Engineer: The site on this MliC family protein from an unclassified Devosia poses a mixed chemical problem. A strand edge needs hydrogen-bond partners, nearby hydrophobic side chains need shelter from water, and charged groups lie among them.

The target sequence is: MSPNRYHAVAVSLFLTLSTPGAHALSATITLNLGIEGTGTAEQRAVQYACDKGEPFEVTYVNAAPNYLALLPIDGKQLLMREVISASGAKYVADVWVWWTKGSDAQLYDLRDGPDAAPIDACYEVTDAP

The starting minibinder, 76 residues long, is: SFSELEFALSALQKGDKLIVKVSDNSIEVIFPFAGGMSITVELTFDNKDDLEKAKAEILSVKKEKGVDLDMTENSQ

Predicted structure:
């Protein structure tokens, strides 16, 4: 049953109904690219290795005038939108900021305050097998 | 919470428009972008309590993110 000798099934039992999407019978998501732009979008997947966290993939979607990044944070995919920045490309969703400059990127949590250091620094992996 | 809804809502910024259509057992959330692009999330429910919780969560986004929320309800 459990990987340890004792299990507190009543204490640590995770209710399966608390998983993401468990409260709806079904959920679907659709990205509609618009009439004038009909299916025209450039998509680029970039692998990152990070100082602290595990490696992950970011998908960038360039469908002018919209510039998006799909980023996995805490086991969830987030849809991030580029905002105006002085340098590089700055993507924002909720409290998260993903700020790219060339092949480097930094992840910020805005709850840490405006002067806080990034929570991770990541680097594009250019040598994919 | 609802992962598909959270995904779409995570991209919202102040002043964005959010169109919400509520039916007896479903909610359709439409997030229009510039250039005619949009994201649509369709949720279906087997009970009213979960639908009302989802509706309340969506309504709270108006306050939290300062979005322009247009909600219509259609009963059958």
């Amino acid at each position: 049953m459990s990987p340890n000798r004792y299990h507190a099934v009543a204490v640590s039992l995770f209710l399966t109904l608390s998983t993401p999407g468990a409260h709806a019978l079904s959920a679907t998501i659709t990205l509609n690219l618009g009439i004038e732009g009909t299916g025209t979008a450039e998509q680029r997947a970039v692998q990152y290795a990070c100082d602290k966290g595990e490696p992950f993939e970011v998908t960038y979607v360039n469908a002018a005038p919209n510039y998006l990044a799909l980023l996995p944070i805490d086991g969830k995919q987030l849809l991030m939108r580029e905002v105006i920045s002085a340098s590089g490309a700055k993507y924002v969703a909720d409290v998260w900021v993903w700020w790219t400059k060339g092949s480097d990127a930094q992840l910020y949590d805005l709850r840490d305050g405006p002067d806080a250091a990034p929570i991770d620094a990541c680097y594009e992996v250019t040598d994919a097998p | 919470s609802f992962s598909e809804l959270e995904f779409a809502l995570s991209a919202l910024q102040k002043g964005d428009k959010l169109i919400v259509k509520v039916s007896d057992n479903s909610i359709e959330v439409i997030f229009p972008f510039a250039g005619g692009m949009s994201i649509t999330v369709e949720l279906t429910f087997d009970n009213k309590d979960d639908l009302e919780k989802a509706k309340a969560e969506i309504l709270s986004v108006k306050k939290e993110k300062g979005v322009d929320l247009d909600m219509t309800e259609n009963s059958q």

How do they meet?

Analyst: The structures and binding effects here are all model predictions, and experiments might show something different. The binder's third strand pairs with the target backbone between Leu25 and Asn32. Its first helix sets Phe7 against target Ile29, Leu70, Gln77, Leu78 and Leu79. Binder Glu6, Asp16 and Lys65 form salt bridges with target Lys76, Arg81 and Asp94, respectively.

Engineer: The first variant is Q13K. Binder Gln13 sits in a loop, against target Arg81. What does lysine do?

Analyst: It is predicted to bind worse than the start, and no reliable bound arrangement emerges. Repulsion between lysine and arginine is a plausible cause. The starting design remains the running best.

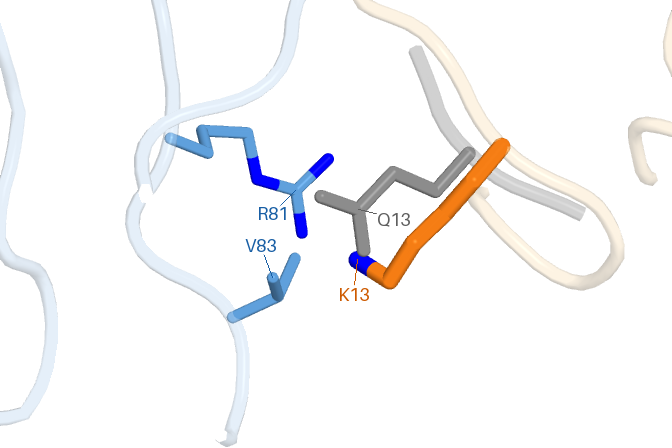
Q13K is overlaid on the earlier pose near target Arg81 and Val83, with the old side chain gray, the new one orange and target residues blue. Each close-up shows one of several predicted models, with close polar atoms joined by dashes; the description keeps to bonds found in a majority of the models.

Engineer: What about E4M with V41N? Glu4, in the binder's first helix, touches target Ala27, while Val41, in its third strand, touches target Ile29.

Analyst: The pair is predicted to impair binding, leaving the pose uncertain. A polar amide may be a poor partner for isoleucine, but the two mutations cannot be judged separately.

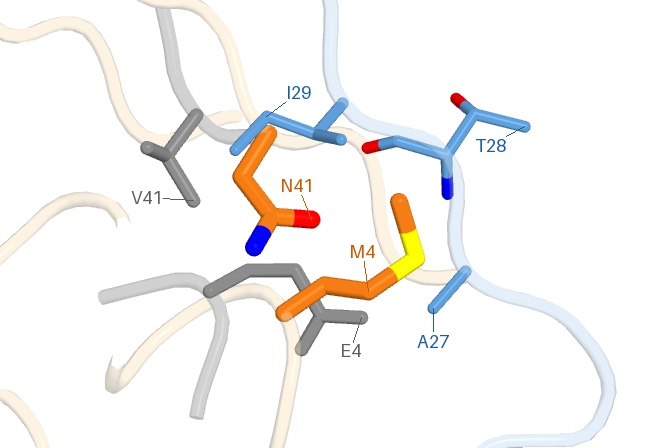
E4M and V41N are shown with target Ala27, Thr28 and Ile29.

Engineer: M37Q changes a third-strand methionine that lies against target Leu31, Leu33 and Asn66. How does it fare?

Analyst: It is predicted to bind better and becomes the running best. Gln37 still touches target Leu33, and it hydrogen-bonds to Asn66 and to the backbone of Leu33, Ala63 and Ala64 on the target. Glutamine has roughly methionine's reach, and its amide probably helps by satisfying polar groups that methionine cannot.

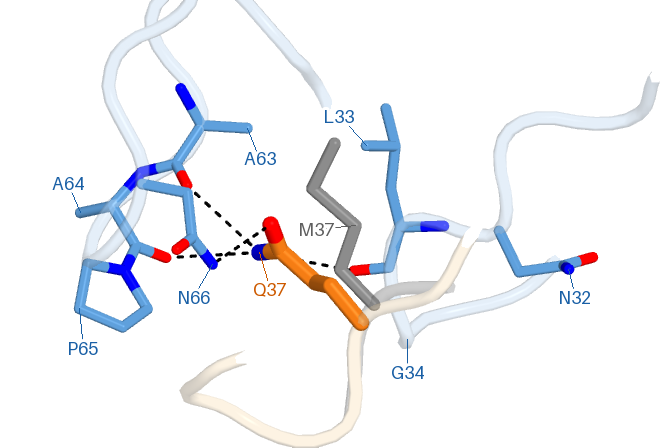
M37Q is shown with target Leu33, Ala63, Ala64 and Asn66.

Engineer: On that background, take S10I and K65L. Binder Ser10 hydrogen-bonds to the backbone of target Leu79 and Asp94. Lys65, in the second helix, now only grazes Asp94.

Analyst: This variant is predicted to bind far worse, with no dependable pose. Isoleucine removes a hydroxyl and adds branched bulk close to the target, while leucine removes a charge. Either could contribute.

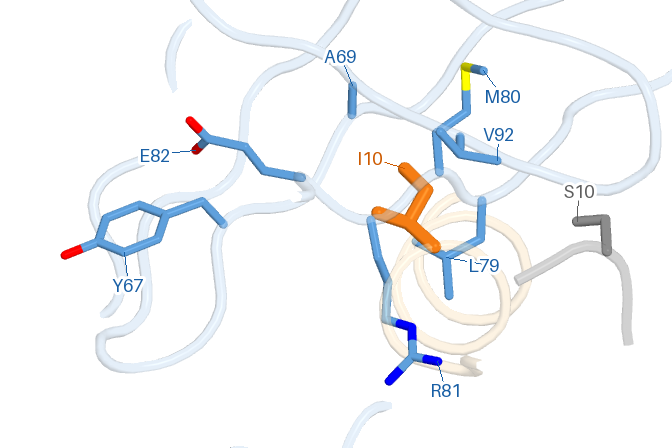
S10I is overlaid on the earlier pose near target Leu79, Met80 and Arg81.

Engineer: How about F2W, E4Q and A8Y? Binder Phe2 touches target Ala22 and His23, Glu4 touches target Ala27 and Ile29, and Ala8 just reaches that same Ile29.

Analyst: Together they are predicted to impair binding greatly, and the binder has no clear placement. Larger rings in and beside the first helix may crowd the interface, though the lost charge could also matter.

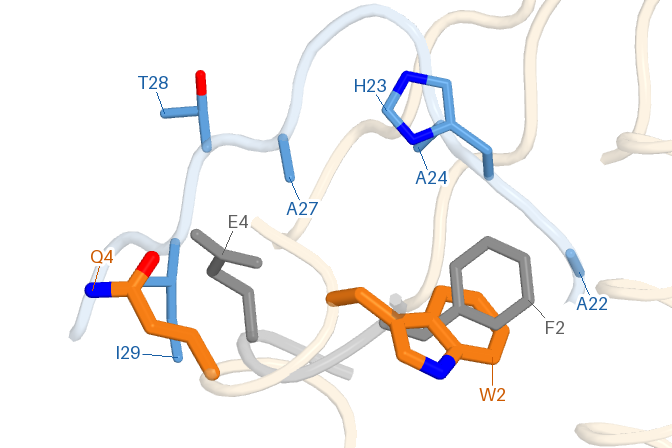
E4Q and F2W are overlaid on the earlier pose near target Ala22, His23, Ala27 and Ile29.

Engineer: F7Y and F33W change two aromatics. Binder Phe7 sits in the target's leucine-rich patch, and Phe33, in the second strand, rests on target Asn66.

Analyst: Predicted binding is far worse, without a trustworthy complex. Burying a tyrosine hydroxyl among hydrocarbons could be costly, but so could fitting in the larger tryptophan.

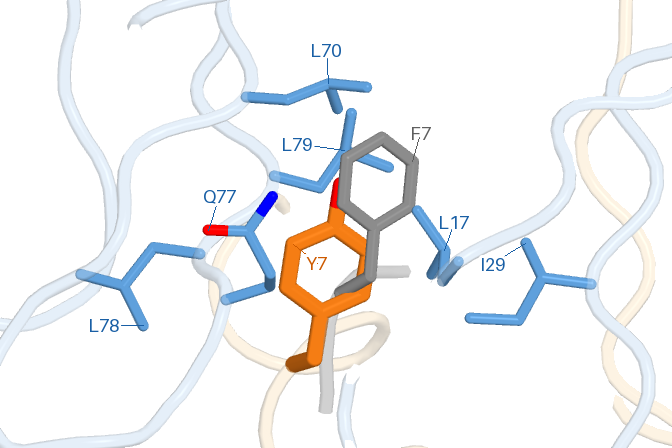
F7Y is shown with target Ile29, Leu70, Gln77, Leu78 and Leu79.

Engineer: Consider F2I, D16H and E42D. Binder Phe2 contacts target Ala22 and His23, loop residue Asp16 forms the salt bridge to target Arg81, and Glu42 pairs its backbone with target Thr28.

Analyst: That combination is predicted to bind much worse, and its pose is unresolved. Histidine would likely give up the salt bridge, aspartate generally suits strands less well than glutamate, and isoleucine lacks the ring. No single cause is isolated.

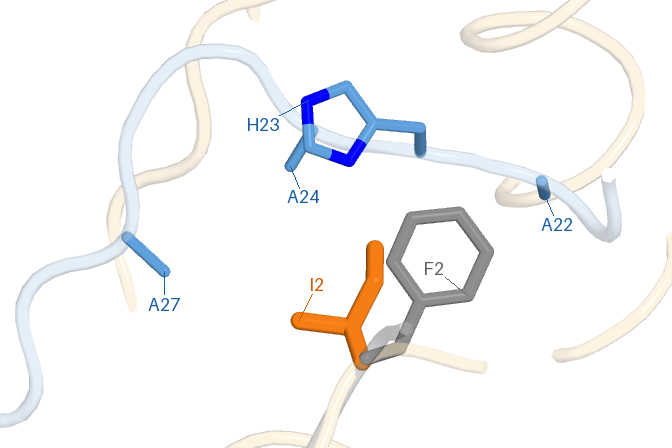
F2I is overlaid on the earlier pose near target Ala22, His23, Ala24 and Ala27.

Engineer: What does L43E do alone? Leu43, in the binder's third strand, lies against target Ala24 and Ala27.

Analyst: It is predicted to impair binding. Glu43 keeps only the Ala27 contact, and binder Asp50 loses a hydrogen bond to the backbone of target His23. Alanine methyl groups probably offer too little to compensate for taking a carboxylate partly out of water.

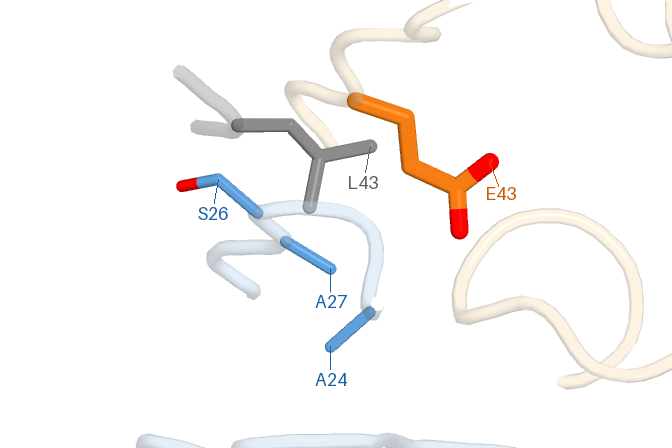
L43E is shown with target Ala24, Ser26 and Ala27.

Engineer: And I39P with L43I? In that same strand, Ile39 touches target Ile29, Leu31 and Leu79, while Leu43 covers the two alanines.

Analyst: The prediction is for far worse binding, with no credible docking. Proline lacks a backbone NH and tends to distort strands, so it is the natural suspect, although L43I may share the responsibility.

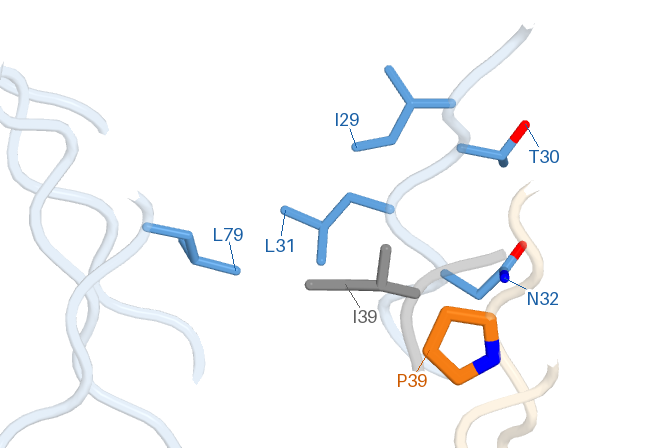
I39P is overlaid on the earlier pose near target Ile29, Leu31 and Leu79.

Engineer: S1M and G35Y both fall in binder loops. Ser1 makes a backbone hydrogen bond with target Ala22, and Gly35 brushes target Pro65.

Analyst: They are predicted to impair binding severely, and no pose is secure. Glycine may permit a turn that tyrosine strains, but the light original contacts do not explain so large an effect.

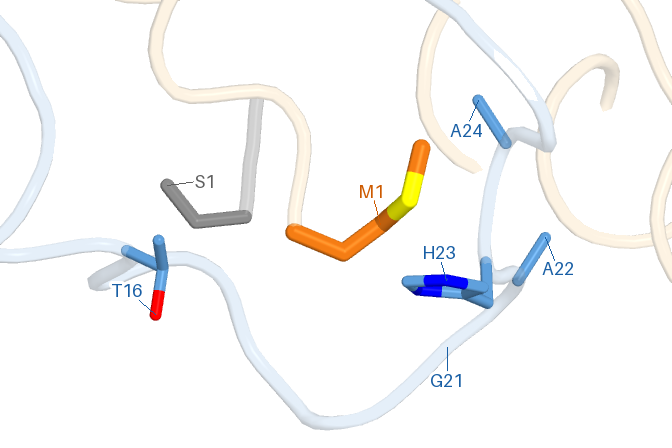
S1M is shown with target Gly21, Ala22 and His23.

Engineer: What happens with E4L and F31H? Binder Glu4 contacts target Ala27 and Ile29, and Phe31, in the second strand, lies against target Arg81.

Analyst: This variant is predicted to bind worse. Leu4 retains only Ala27, and His31 hardly reaches Arg81. Binder Gln37 and Asp50 also lose their hydrogen bonds to the backbone of target Leu33 and His23, respectively. Phenylalanine may give arginine a better face to lie on, though neither mutation appears alone.

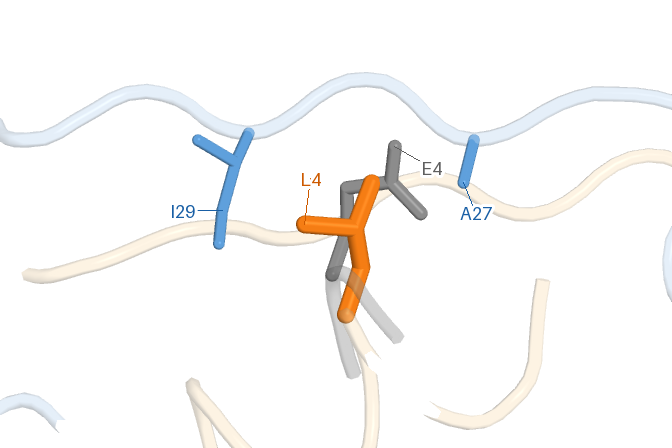
E4L is shown with target Ala27 and Ile29.

Engineer: L43F replaces the leucine over target Ala24 and Ala27 with an aromatic ring. What follows?

Analyst: Predicted binding is worse. Phe43 touches both alanines, and binder Glu4 gains contact with target Leu17, but binder Asp50 loses its contact with target Ala22 and its hydrogen bond to target His23. Taken with L43E, this suggests that shape matters here as well as hydrophobicity.

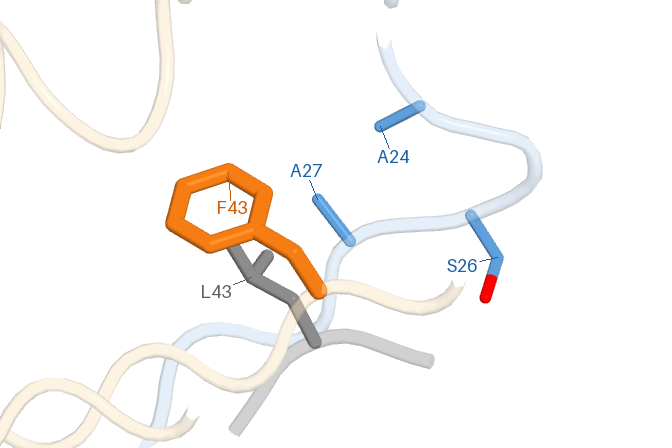
L43F is shown with target Ala24, Ser26 and Ala27.

Engineer: Suppose Q13K, V41L and L43F come together. Binder Gln13 now skims target Arg81, Val83 and Val92, Val41 touches target Ile29, and Leu43 touches the alanines.

Analyst: The three are predicted to bind far worse, with no settled pose. Q13K and L43F are each unfavorable alone, so their costs may accumulate. This says little about V41L.

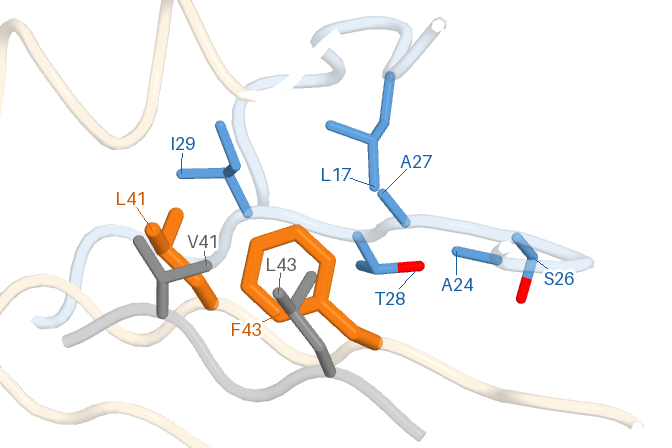
L43F and V41L are shown with target Ala24, Ala27 and Ile29.

Engineer: What about A11I? Ala11, in the first helix, nestles against target Leu79 and Arg81, and its backbone hydrogen-bonds to that arginine.

Analyst: It is predicted to impair binding. Ile11 touches target Leu79, Met80 and Arg81, but the hydrogen bond to Arg81 disappears, as does the one from binder Ser10 to Leu79. The extra bulk may shift the helix away from its polar partners. The running best still carries only M37Q.

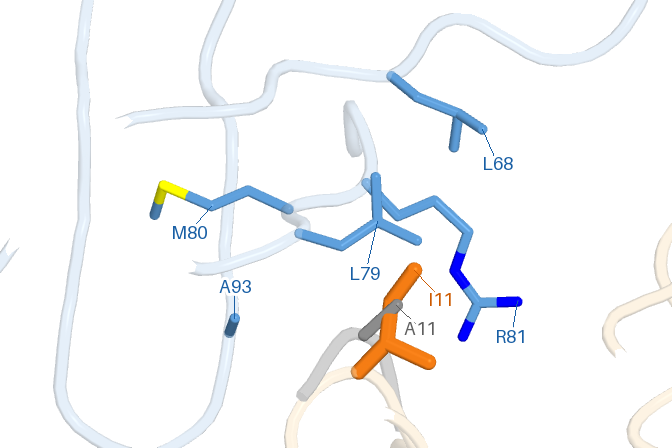
A11I is shown with target Leu79, Met80 and Arg81.

Engineer: Take F33L with S38Y. Binder Phe33 rests on target Asn66, and Ser38, in the third strand, hydrogen-bonds to target Asn32 through both backbone and side chain.

Analyst: The pair is predicted to improve binding, and both join the running best. Binder Leu33 keeps the Asn66 contact, while Tyr38 holds Asn32 through its backbone and lies against it. That added surface may help, but the credit cannot be divided. There are losses too: binder Gln37 drops its hydrogen bond to target Leu33, and binder Ile39 loses contact with target Leu31 and Leu79.

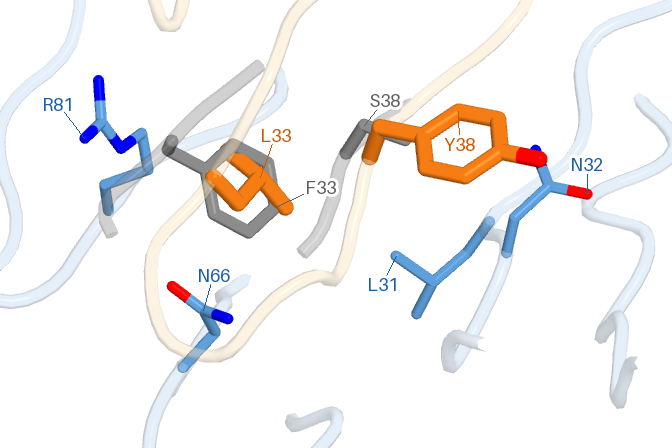
S38Y and F33L are shown with target Leu31, Asn32, Asn66 and Arg81.

Engineer: In that design, binder Glu4 touches target Leu17 and Ala27. How does E4S compare?

Analyst: It is predicted to bind worse. Ser4 touches target Ile29 instead of those two residues. Serine's shorter reach and weaker preference for helices are both plausible reasons.

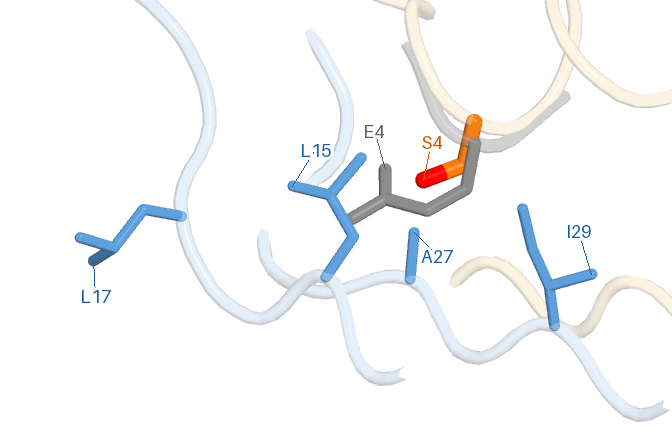
E4S is shown with target Leu15, Leu17, Ala27 and Ile29.

Engineer: What of A8G, L9P and L33Y? In the first helix, Ala8 grazes target Ile29 and Leu79, and Leu9 has no consistent target partner. Binder Leu33 touches target Asn66.

Analyst: They are predicted to impair binding greatly, leaving no reliable pose. Adjacent glycine and proline could break the helix that presents Phe7, although an effect of the tyrosine cannot be excluded.

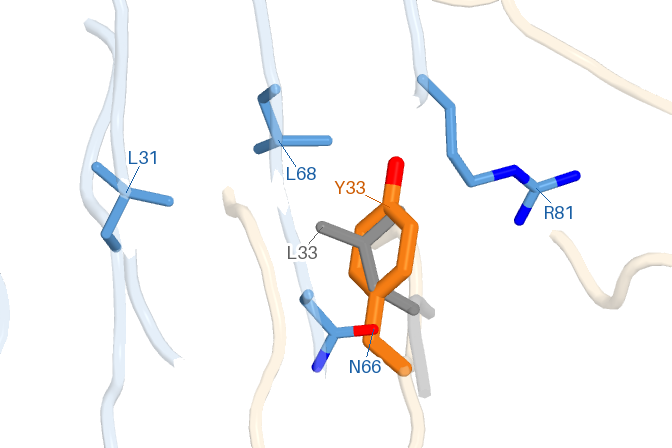
Binder L33Y is shown with target Leu31, Asn66, Leu68 and Arg81.

Engineer: And S3K, A34K and V41L? Ser3, in the first helix, touches target Leu17. Ala34, in the second strand, hydrogen-bonds through its backbone to target Asn66, and Val41 touches target Ile29.

Analyst: This variant is predicted to bind better and becomes the running best. All three positions keep those contacts, Lys34 adds contact with target Pro65, and binder Phe7 gains a backbone hydrogen bond with target Leu79. Neither lysine forms a salt bridge with the target, so longer side chains may simply fit more closely. Which mutation matters most is unresolved.

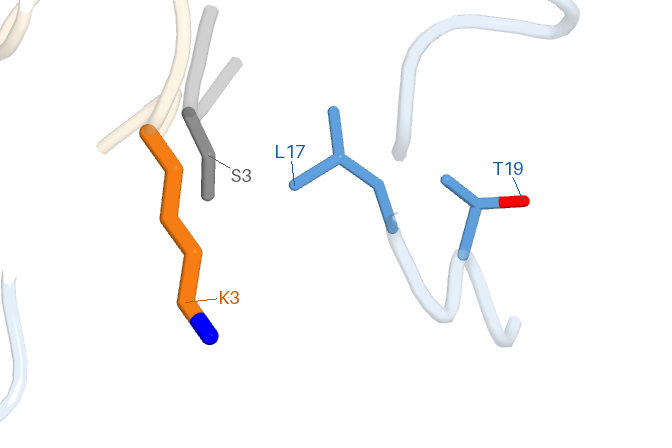
S3K is shown with target Leu17 and Thr19.

Engineer: Which design is best overall?

Analyst: The one carrying S3K, F33L, A34K, M37Q, S38Y and V41L. It is predicted to bind far better than the start, and its interface is modelled with confidence.

Its sequence is: SFKELEFALSALQKGDKLIVKVSDNSIEVIFPLKGGQYITLELTFDNKDDLEKAKAEILSVKKEKGVDLDMTENSQ

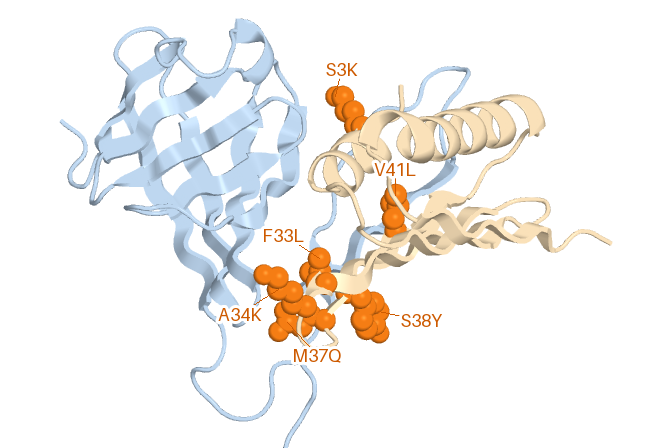
The final complex shows the target in pale blue and the binder in pale orange, with side chains that differ from the start as orange spheres.

Engineer: What does this target want from a binder?

Analyst: The predictions favor an unbroken strand, with binder residues 38, 40, 42 and 44 pairing to the target backbone. Between them, aliphatic Ile39, Leu41 and Leu43 cover target Leu31, Ile29 and Ala27. The clearest single gain is glutamine at binder position 37, where an amide reaches several polar target groups.

On the binder's helix, the favored design has Phe7 in the leucine-rich patch, small residues at 10 and 11, and glutamate at 4. Binder Glu6 and Asp16 pair with target Lys76 and Arg81, and binder Phe31 lies against that arginine. The binder's Leu33 and Tyr38 are supported only as a pair, and its Lys3, Lys34 and Leu41 only as a group.

The predictions disfavor lysine at binder position 13, isoleucine at 11, serine at 4, and glutamate or phenylalanine at 43. Less certainly, because these come with other mutations, they also argue against proline in the contacting helix or strand, polar groups at 7 or 41, and losing the acid at 16.